# Mutating a minibinder against Vibrio mimicus arylesterase

The target was arylesterase from Vibrio mimicus.

Target sequence: SEKLLVLGDSLSAGYQMPIEKSWPSLLPDALLEHGQDVTVINGSISGDTTGNGLARLPQLLDQHTPDLVLIELGANDGLRGFPPKVITSNLSKMISLIKDSGANVVMMQIRVPPNYGKRYSDMFYDIYPKLAEHQQVQLMPFFLEHVITKPEWMMDDGLHPKPEAQPWIAEFVAQELVKHL

Starting binder sequence: MEYFDSLEAKVNVFLNVLKLLSGALSSSEESRERMKGAGQEFADNLAEFEGLSREEANAVVREVMERVRPRVADNPQLKEAFEAEVAAYRASQ

A model of the two together, with the target as the first chain:
Amino acid sequence: SEKLLVLGDSLSAGYQMPIEKSWPSLLPDALLEHGQDVTVINGSISGDTTGNGLARLPQLLDQHTPDLVLIELGANDGLRGFPPKVITSNLSKMISLIKDSGANVVMMQIRVPPNYGKRYSDMFYDIYPKLAEHQQVQLMPFFLEHVITKPEWMMDDGLHPKPEAQPWIAEFVAQELVKHL
Amino acid sequence: MEYFDSLEAKVNVFLNVLKLLSGALSSSEESRERMKGAGQEFADNLAEFEGLSREEANAVVREVMERVRPRVADNPQLKEAFEAEVAAYRASQ
Repeated sequence: SEKLLVLGDSLSAGYQMPIEKSWPSLLPDALLEHGQDVTVINGSISGDTTGNGLARLPQLLDQHTPDLVLIELGANDGLRGFPPKVITSNLSKMISLIKDSGANVVMMQIRVPPNYGKRYSDMFYDIYPKLAEHQQVQLMPFFLEHVITKPEWMMDDGLHPKPEAQPWIAEFVAQELVKHL
Repeated sequence: MEYFDSLEAKVNVFLNVLKLLSGALSSSEESRERMKGAGQEFADNLAEFEGLSREEANAVVREVMERVRPRVADNPQLKEAFEAEVAAYRASQ
């Protein structure tokens, strides 16, 4: 079966829930329903930035030798107001490392809250499609855009989805991945 | 050049950082250590990205902190995170 490494943050790490309820844990069954036999390795750590992910990536690639890496990073960078140039540089280096290992890469679009203002929000949003175009990698939409409209699916911090949202997120990600497999 | 539209945008950034810190304080020591020094981090980022002097960046951070203070007053966990960050920031000056 194909091996997928999920390299993400709290949105993928099972933040404040049993890990077996997290969407990456649910993803193999969701993909199998779409005819794809995929082993999912969850390399996500709550709180990780793009810099944290970049630092850990070489070991994860060596240890797991994945066929595909899904990058779900940048939310913490954005929430903390990091310069978009720093985020772009880290993501670009991650993409290069993954390609050099022989794996394919898919990047998940990330957005910041709209109350950060149009300038920062637009600059942050544009990181992902620009990198995807420049480095020829696939881009999938941000699932949080669909989850945040359902308050009963969001934790009290307004930042993290509840366990109840995880099955929907797994199906969303599965649908997006099969478009590119 | 300025990449935040307003001081209010910067205040919202700091408020969300406090929410992350509040969650980390209830999670693990490793998580708390990864977030330590948020005020200085924000000042560094403002200096680099908006081209501010260190003094100018610090003045912005102090103004942001003063605007955040009343917004966390009624939330004990956020207030605790805020006071810790203010103390850490002052110690770093």

Every structure and outcome here was computed, and none was measured at the bench.

## Mutant 1: N12D

With N12D in place, the binder was predicted to bind worse than the starting design. Binder Asn12, in helix 1, had packed against target Asn115 and Tyr116 and hydrogen bonded to the Asn115 backbone. Aspartate kept the packing and still bonded to Asn115, but no longer to its backbone.

An asparagine amide can donate a hydrogen bond, whereas a charged aspartate can only accept one, so the missing donor may explain the drop. The starting sequence remained the working design.

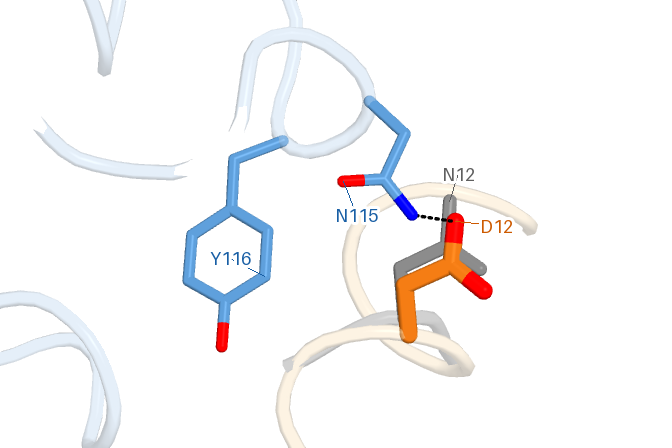
N12D beside target Asn115 and Tyr116, with the old side chain in gray, the new one in orange and target residues in blue. Only one of the repeated predictions is pictured each time, with dashes for its possible hydrogen bonds; the text follows the consensus of the predictions, so the two can differ.

## Mutant 2: N12Y

Here N12Y lowered predicted binding. Tyrosine still lay against target Asn115 and Tyr116, but the hydrogen bond to the Asn115 backbone was gone, and new contacts from binder Gly23, Ser31 and Arg34 did not make up the difference. Two very different replacements had now lost the same bond, suggesting that packing alone was not enough at this position. Asn12 stayed in the binder.

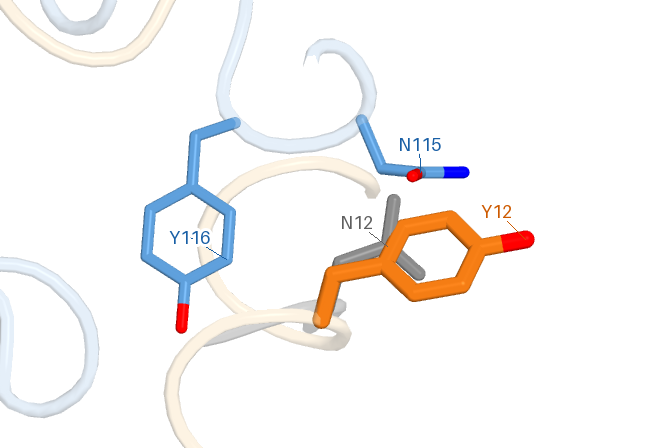
N12Y with target Asn115 and Tyr116.

## Mutant 3: E2D, D5Y, A9L and R34F

E2D, D5Y, A9L and R34F together gave a far worse predicted binder, which could not be placed reliably on the target. In the working design, binder Glu2 had made a backbone hydrogen bond to target Arg119, while binder Asp5 formed a salt bridge with that arginine and bonded to the backbone of target Lys118 and Arg119. Binder Ala9 had touched target Tyr116, and binder Arg34 had paired with target Asp48.

Trading charged partners for aromatic rings could well have been costly, but no single mutation could be blamed. The set was dropped.

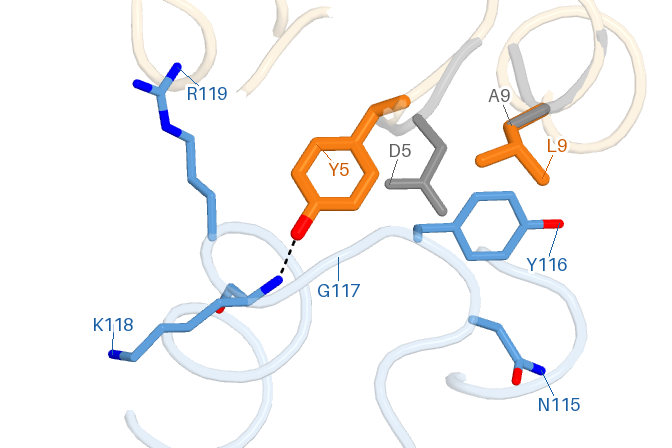
D5Y and A9L near target Asn115 through Arg119, with the old binder laid onto the new pose.

## Mutant 4: N16I

With N16I in place, modelled binding stayed about the same. Binder Asn16, in helix 1, had rested against target Leu79 and hydrogen bonded to target Tyr116. Isoleucine packed against both, so nonpolar contact may have compensated for the lost bond. Elsewhere, binder Ser26 gained a hydrogen bond to target Tyr15, and binder Arg34 lost its salt bridge. The mutation was not kept.

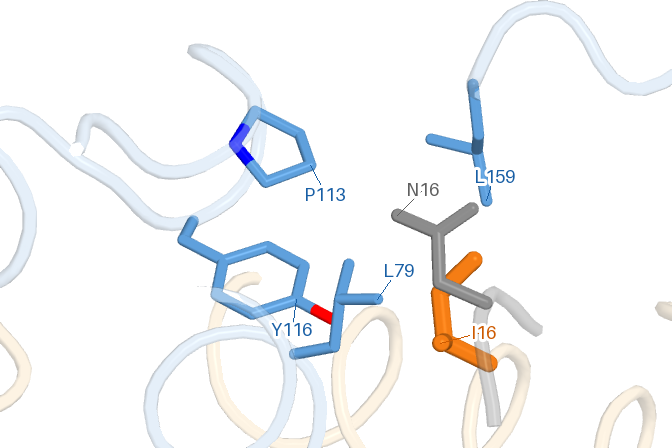
N16I among target Leu79, Pro113, Tyr116 and Leu159.

## Mutant 5: A9Y

Here A9Y kept predicted binding steady, although the binder took a different pose. The small Ala9 of binder helix 1 had sat against target Tyr116, whereas tyrosine lay against target Pro113 and Leu159. The ring may have been hard to accommodate in the original arrangement, so the tie was no evidence of spare room there. The working design did not change.

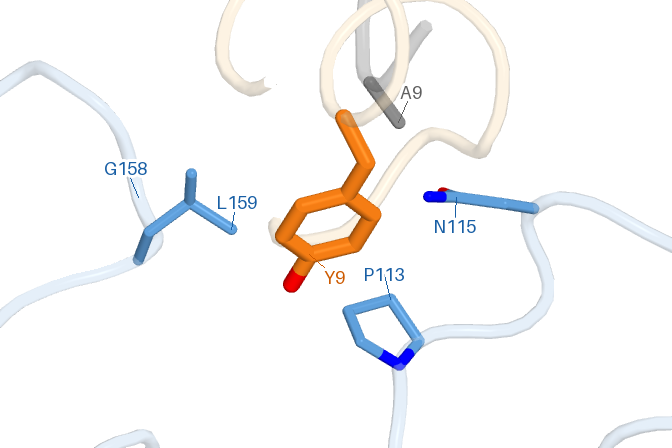
A9Y near target Pro113, Asn115, Gly158 and Leu159, with the old binder overlaid on the new pose.

## Mutant 6: A9F

A9F made a far worse binder in the prediction. Phenylalanine kept alanine's contact with target Tyr116 and also reached target Tyr120. However, the binder's N-terminal loop lost backbone hydrogen bonds from Glu2 to target Arg119 and from Tyr3 to target Tyr120.

One reading fits both aromatic mutants: bulk at position 9 disturbed the original fit, and the tyrosine version found a comparable alternative while this one did not. The binder kept Ala9.

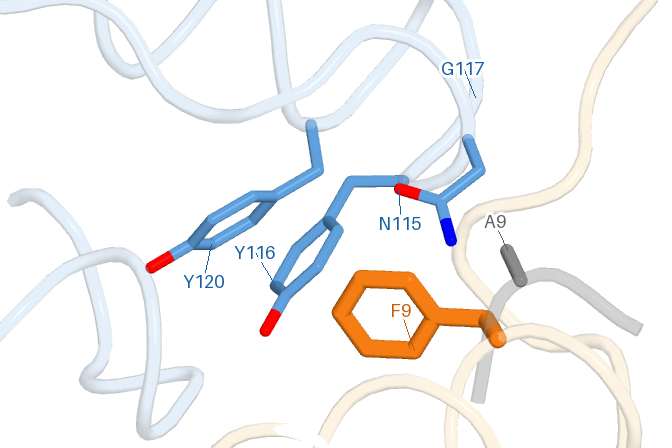
A9F with target Asn115, Tyr116, Gly117 and Tyr120.

## Mutant 7: E2P

With E2P in place, the binder was predicted to bind slightly better. Proline, in the N-terminal loop, made the same backbone hydrogen bond to target Arg119 as glutamate had, while binder Asp5 lost some of its contacts. The contacts therefore did not explain the gain, though proline restricts backbone motion and may have steadied the loop. E2P entered the working design.

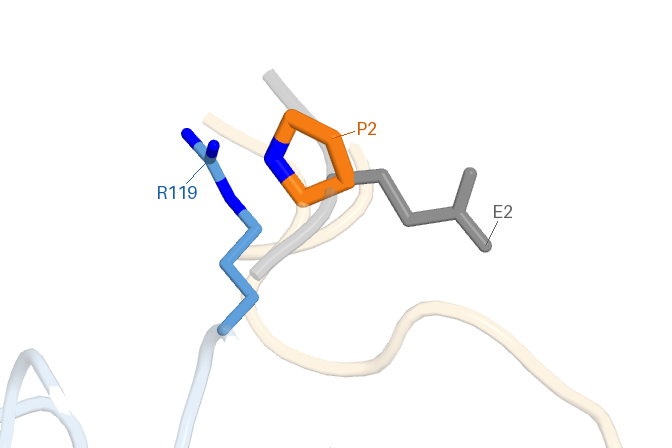
E2P next to target Arg119.

## Mutant 8: Y3L

Here Y3L left computed binding about level with the new working design. In that design, Tyr3 of the binder's loop had touched target Pro83, Pro84 and Met123 and shared a backbone-to-backbone hydrogen bond with target Tyr120. Leucine retained only the Pro83 contact, while binder Asp5 regained its packing against target Arg119. The large ring thus seemed dispensable, but the mutation was not adopted on this result.

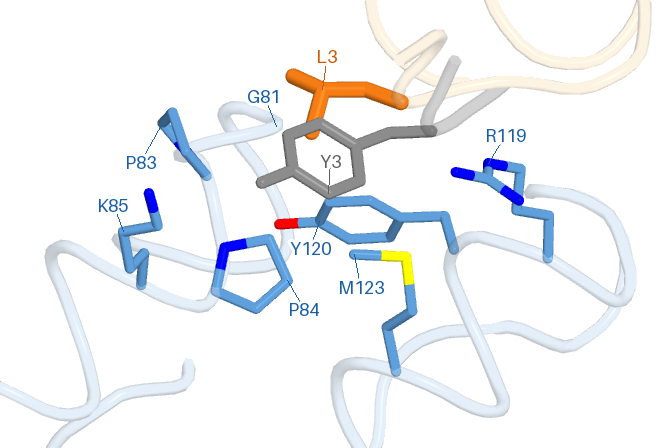
Y3L with nearby target residues including Pro83, Pro84, Tyr120 and Met123.

## Mutant 9: M1E, Y3L, G23A and F49G

M1E, Y3L, G23A and F49G together produced a better predicted binder. Binder Met1 had only grazed target Arg119, whereas glutamate formed a salt bridge with it. Binder Leu3 touched target Pro83 and this time preserved the backbone bond to target Tyr120. G23A, in helix 1, replaced a marginal contact with no lasting one, and F49G, in helix 3, gave up most of the packing against target Pro83.

Binder Asp5 and Asn45 also gained hydrogen bonds to the backbones of target Arg119 and Arg80, respectively. The new charge pair was an appealing explanation, but M1E was never tested alone. All four mutations joined E2P in the working design.

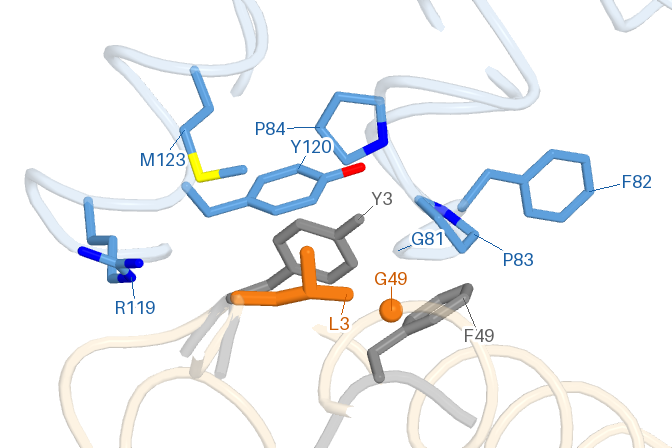
Y3L and F49G with target residues including Phe82, Pro83, Pro84 and Tyr120.

## Mutant 10: A9G, N12M, M35E and E41M

With A9G, N12M, M35E and E41M in place, predicted binding was far worse, and no dependable pose emerged. The binder lost the Ala9 methyl group that met target Tyr116, the Asn12 amide that bonded to target Asn115, and the Glu41 charge that paired with target Arg80. Binder Met35, in helix 2, had only brushed that arginine. Glycine may also have weakened helix 1, but these effects could not be separated. None was carried forward.

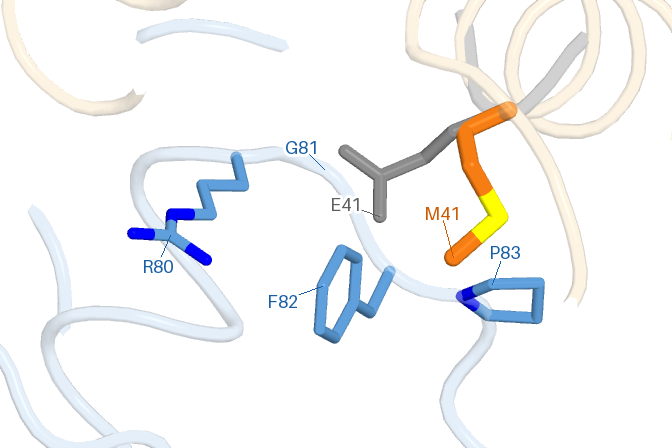
E41M near target Arg80, Gly81, Phe82 and Pro83, with the old binder superimposed on the new pose.

## Mutant 11: P2W, L3K, F4D and V17Q

Here P2W, L3K, F4D and V17Q sharply lowered predicted binding and left the binder's placement uncertain. Binder Pro2, Leu3 and Phe4 had packed against target Arg119, Pro83 and Tyr120, respectively, and binder Val17 against target Arg80. Putting charged or polar groups where nonpolar ones had packed probably hurt, since such groups are costly to remove from water. Their individual effects were unresolved, and the set was discarded.

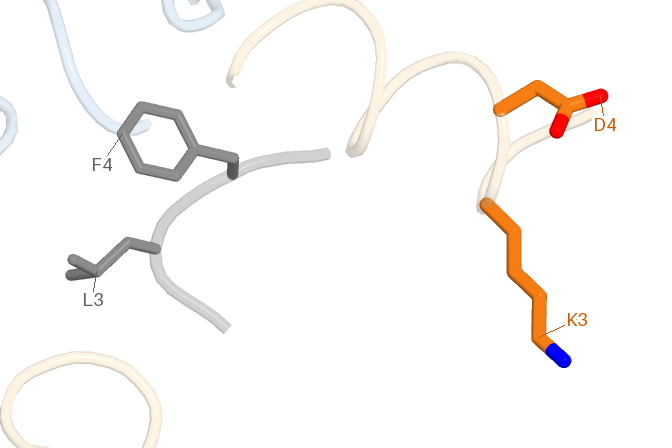
L3K and F4D, with the old binder laid onto the new pose and no target residue close enough to draw.

## Mutant 12: V17E

V17E yielded a worse binder in the model. An acid near target Arg80 might look attractive, but this helix 1 glutamate merely packed against the arginine, as valine had, without forming a salt bridge. Binder Arg34 also came close to target Arg80, bringing like charges together. Either that repulsion or an unpaired carboxylate at the interface could account for the loss. The binder kept Val17.

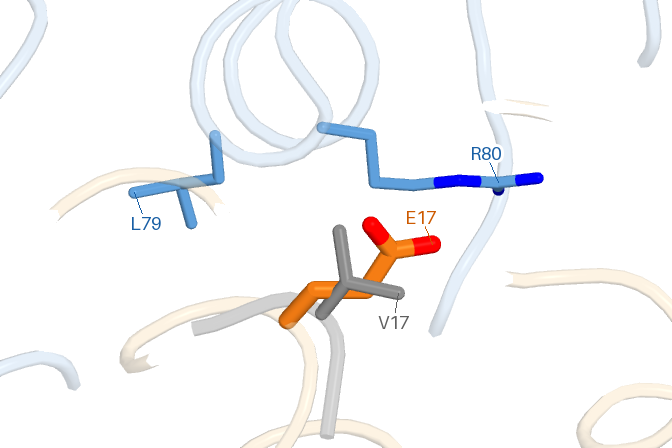
V17E beside target Leu79 and Arg80.

## Mutant 13: L3Y, E33L, G39A and E48L

With L3Y, E33L, G39A and E48L in place, the binder was expected to bind about as well as before. The restored binder Tyr3 added packing against target Pro84, Tyr120 and Met123. Binder Leu48, in helix 3, touched target Pro83 and Lys85 as glutamate had, adding a backbone hydrogen bond to the lysine. Binder positions 33 and 39 made no consistent target contact in either form.

Meanwhile, binder Glu1 lost its salt bridge and binder Asn45 its bond to the target Arg80 backbone. Gains and losses may have cancelled, and the working design stood.

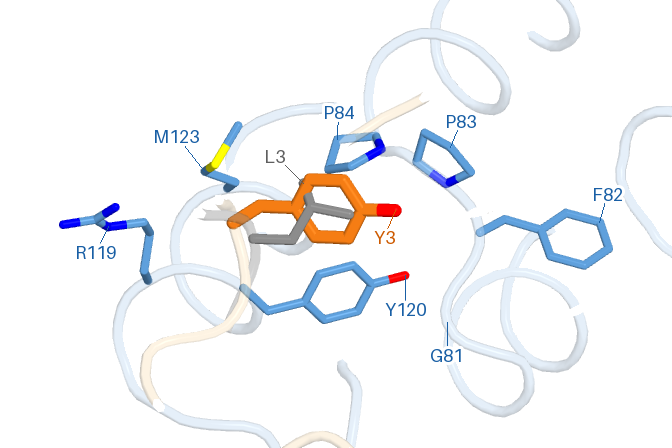
L3Y with target residues including Pro83, Pro84, Tyr120 and Met123.

## Mutant 14: E41D

Here E41D reduced computed binding. Binder Glu41, in helix 3, had both formed a salt bridge with target Arg80 and packed against target Phe82. Aspartate, one methylene shorter, kept the salt bridge but lost the ring contact, suggesting that reach mattered as well as charge. Binder Glu1 and Asn45 lost contacts too, although the same losses had accompanied a tie in mutant 13. The binder retained Glu41.

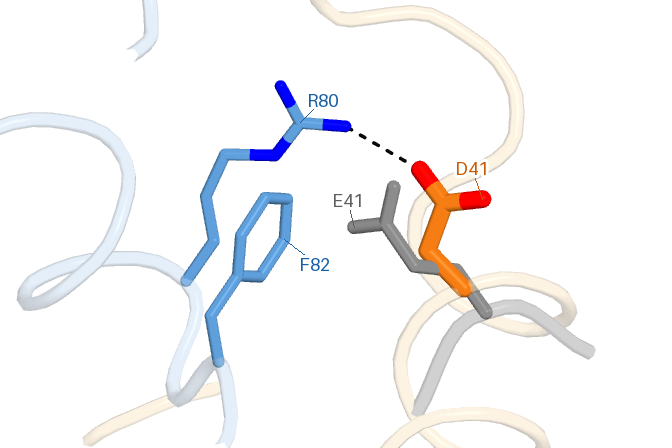
E41D with target Arg80 and Phe82.

## Mutant 15: F4V

F4V gave a far worse predicted binder. Phe4, in the binder's N-terminal loop, had packed against target Tyr120, whereas valine touched target Arg119 instead. Neighbouring binder residues also let go: Glu1 lost its salt bridge, Leu3 its backbone bond to target Tyr120, and Asp5 its bond to the target Lys118 backbone. The aromatic contact plausibly held the whole loop in position. The mutation was rejected.

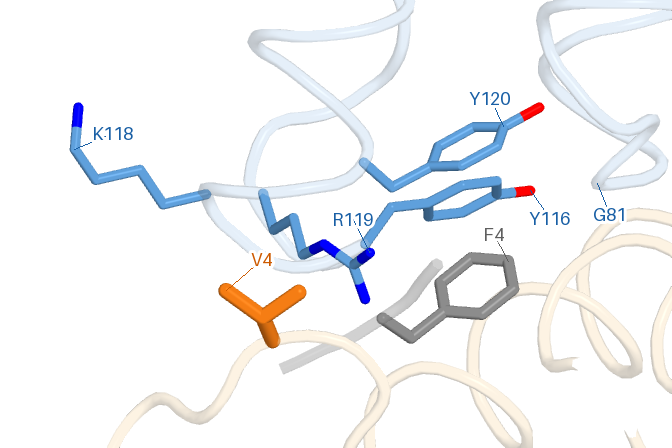
F4V among target Gly81, Tyr116, Lys118, Arg119 and Tyr120.

## Mutant 16: L18V

With L18V in place, the binder was predicted to bind better. Neither leucine nor valine at this helix 1 position made a lasting target contact, and the only contact lost was the bond from binder Asn45 to the target Arg80 backbone. The interface contacts did not explain the improvement, though altered packing within the binder was one possibility. L18V was carried forward.

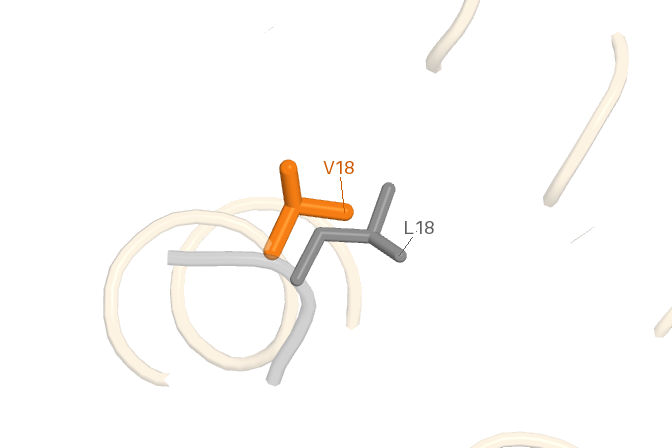
L18V, with no target residue near enough to be drawn.

## The resulting design

The best design overall carried M1E, E2P, Y3L, L18V, G23A and F49G. It was predicted to bind far better than the start, with a confidently modelled interface.

Final binder sequence: EPLFDSLEAKVNVFLNVVKLLSAALSSSEESRERMKGAGQEFADNLAEGEGLSREEANAVVREVMERVRPRVADNPQLKEAFEAEVAAYRASQ

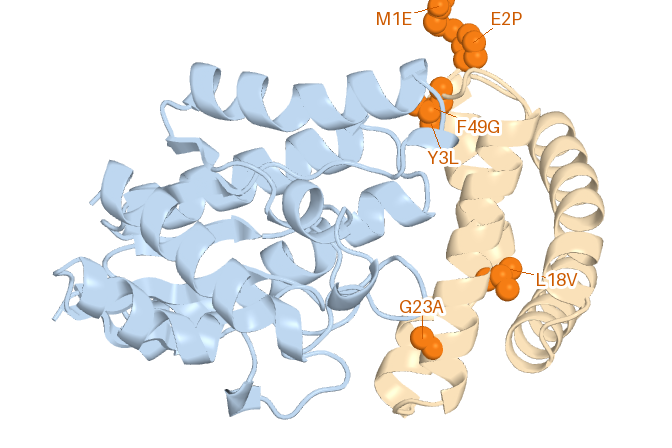
The whole final complex, with the target in pale blue, the binder in pale orange and side chains that differ from the start as orange spheres.

## What this target wants from a binder

The predictions favored an N-terminal binder loop fitted against target Gly117 through Tyr120. Binder Phe4, against target Tyr120, had the strongest support from a single mutation in that loop. Proline helped slightly at position 2, and position 3 accepted leucine or tyrosine. Acids at binder positions 1 and 5 suited the region around target Arg119, though neither was tested in isolation.

Along binder helix 1, the models preferred a small Ala9 against target Tyr116, an Asn12 amide bonded to the target Asn115 backbone, and a nonpolar Val17 against target Arg80. Position 16 tolerated asparagine or isoleucine, while binder Val13 and Leu20 supplied nonpolar packing but were never varied. In helix 3, binder Glu41 offered both the charge for target Arg80 and the length to reach target Phe82.

The predictions argued against shrinking binder Phe4, shortening Glu41, losing the Asn12 backbone contact or placing an acid at position 17. Aromatic rings at binder position 9 either changed the pose or sharply reduced modelled binding. Extra contacts alone did not ensure a better prediction, and valine at position 18 was favored without any steady contact at all.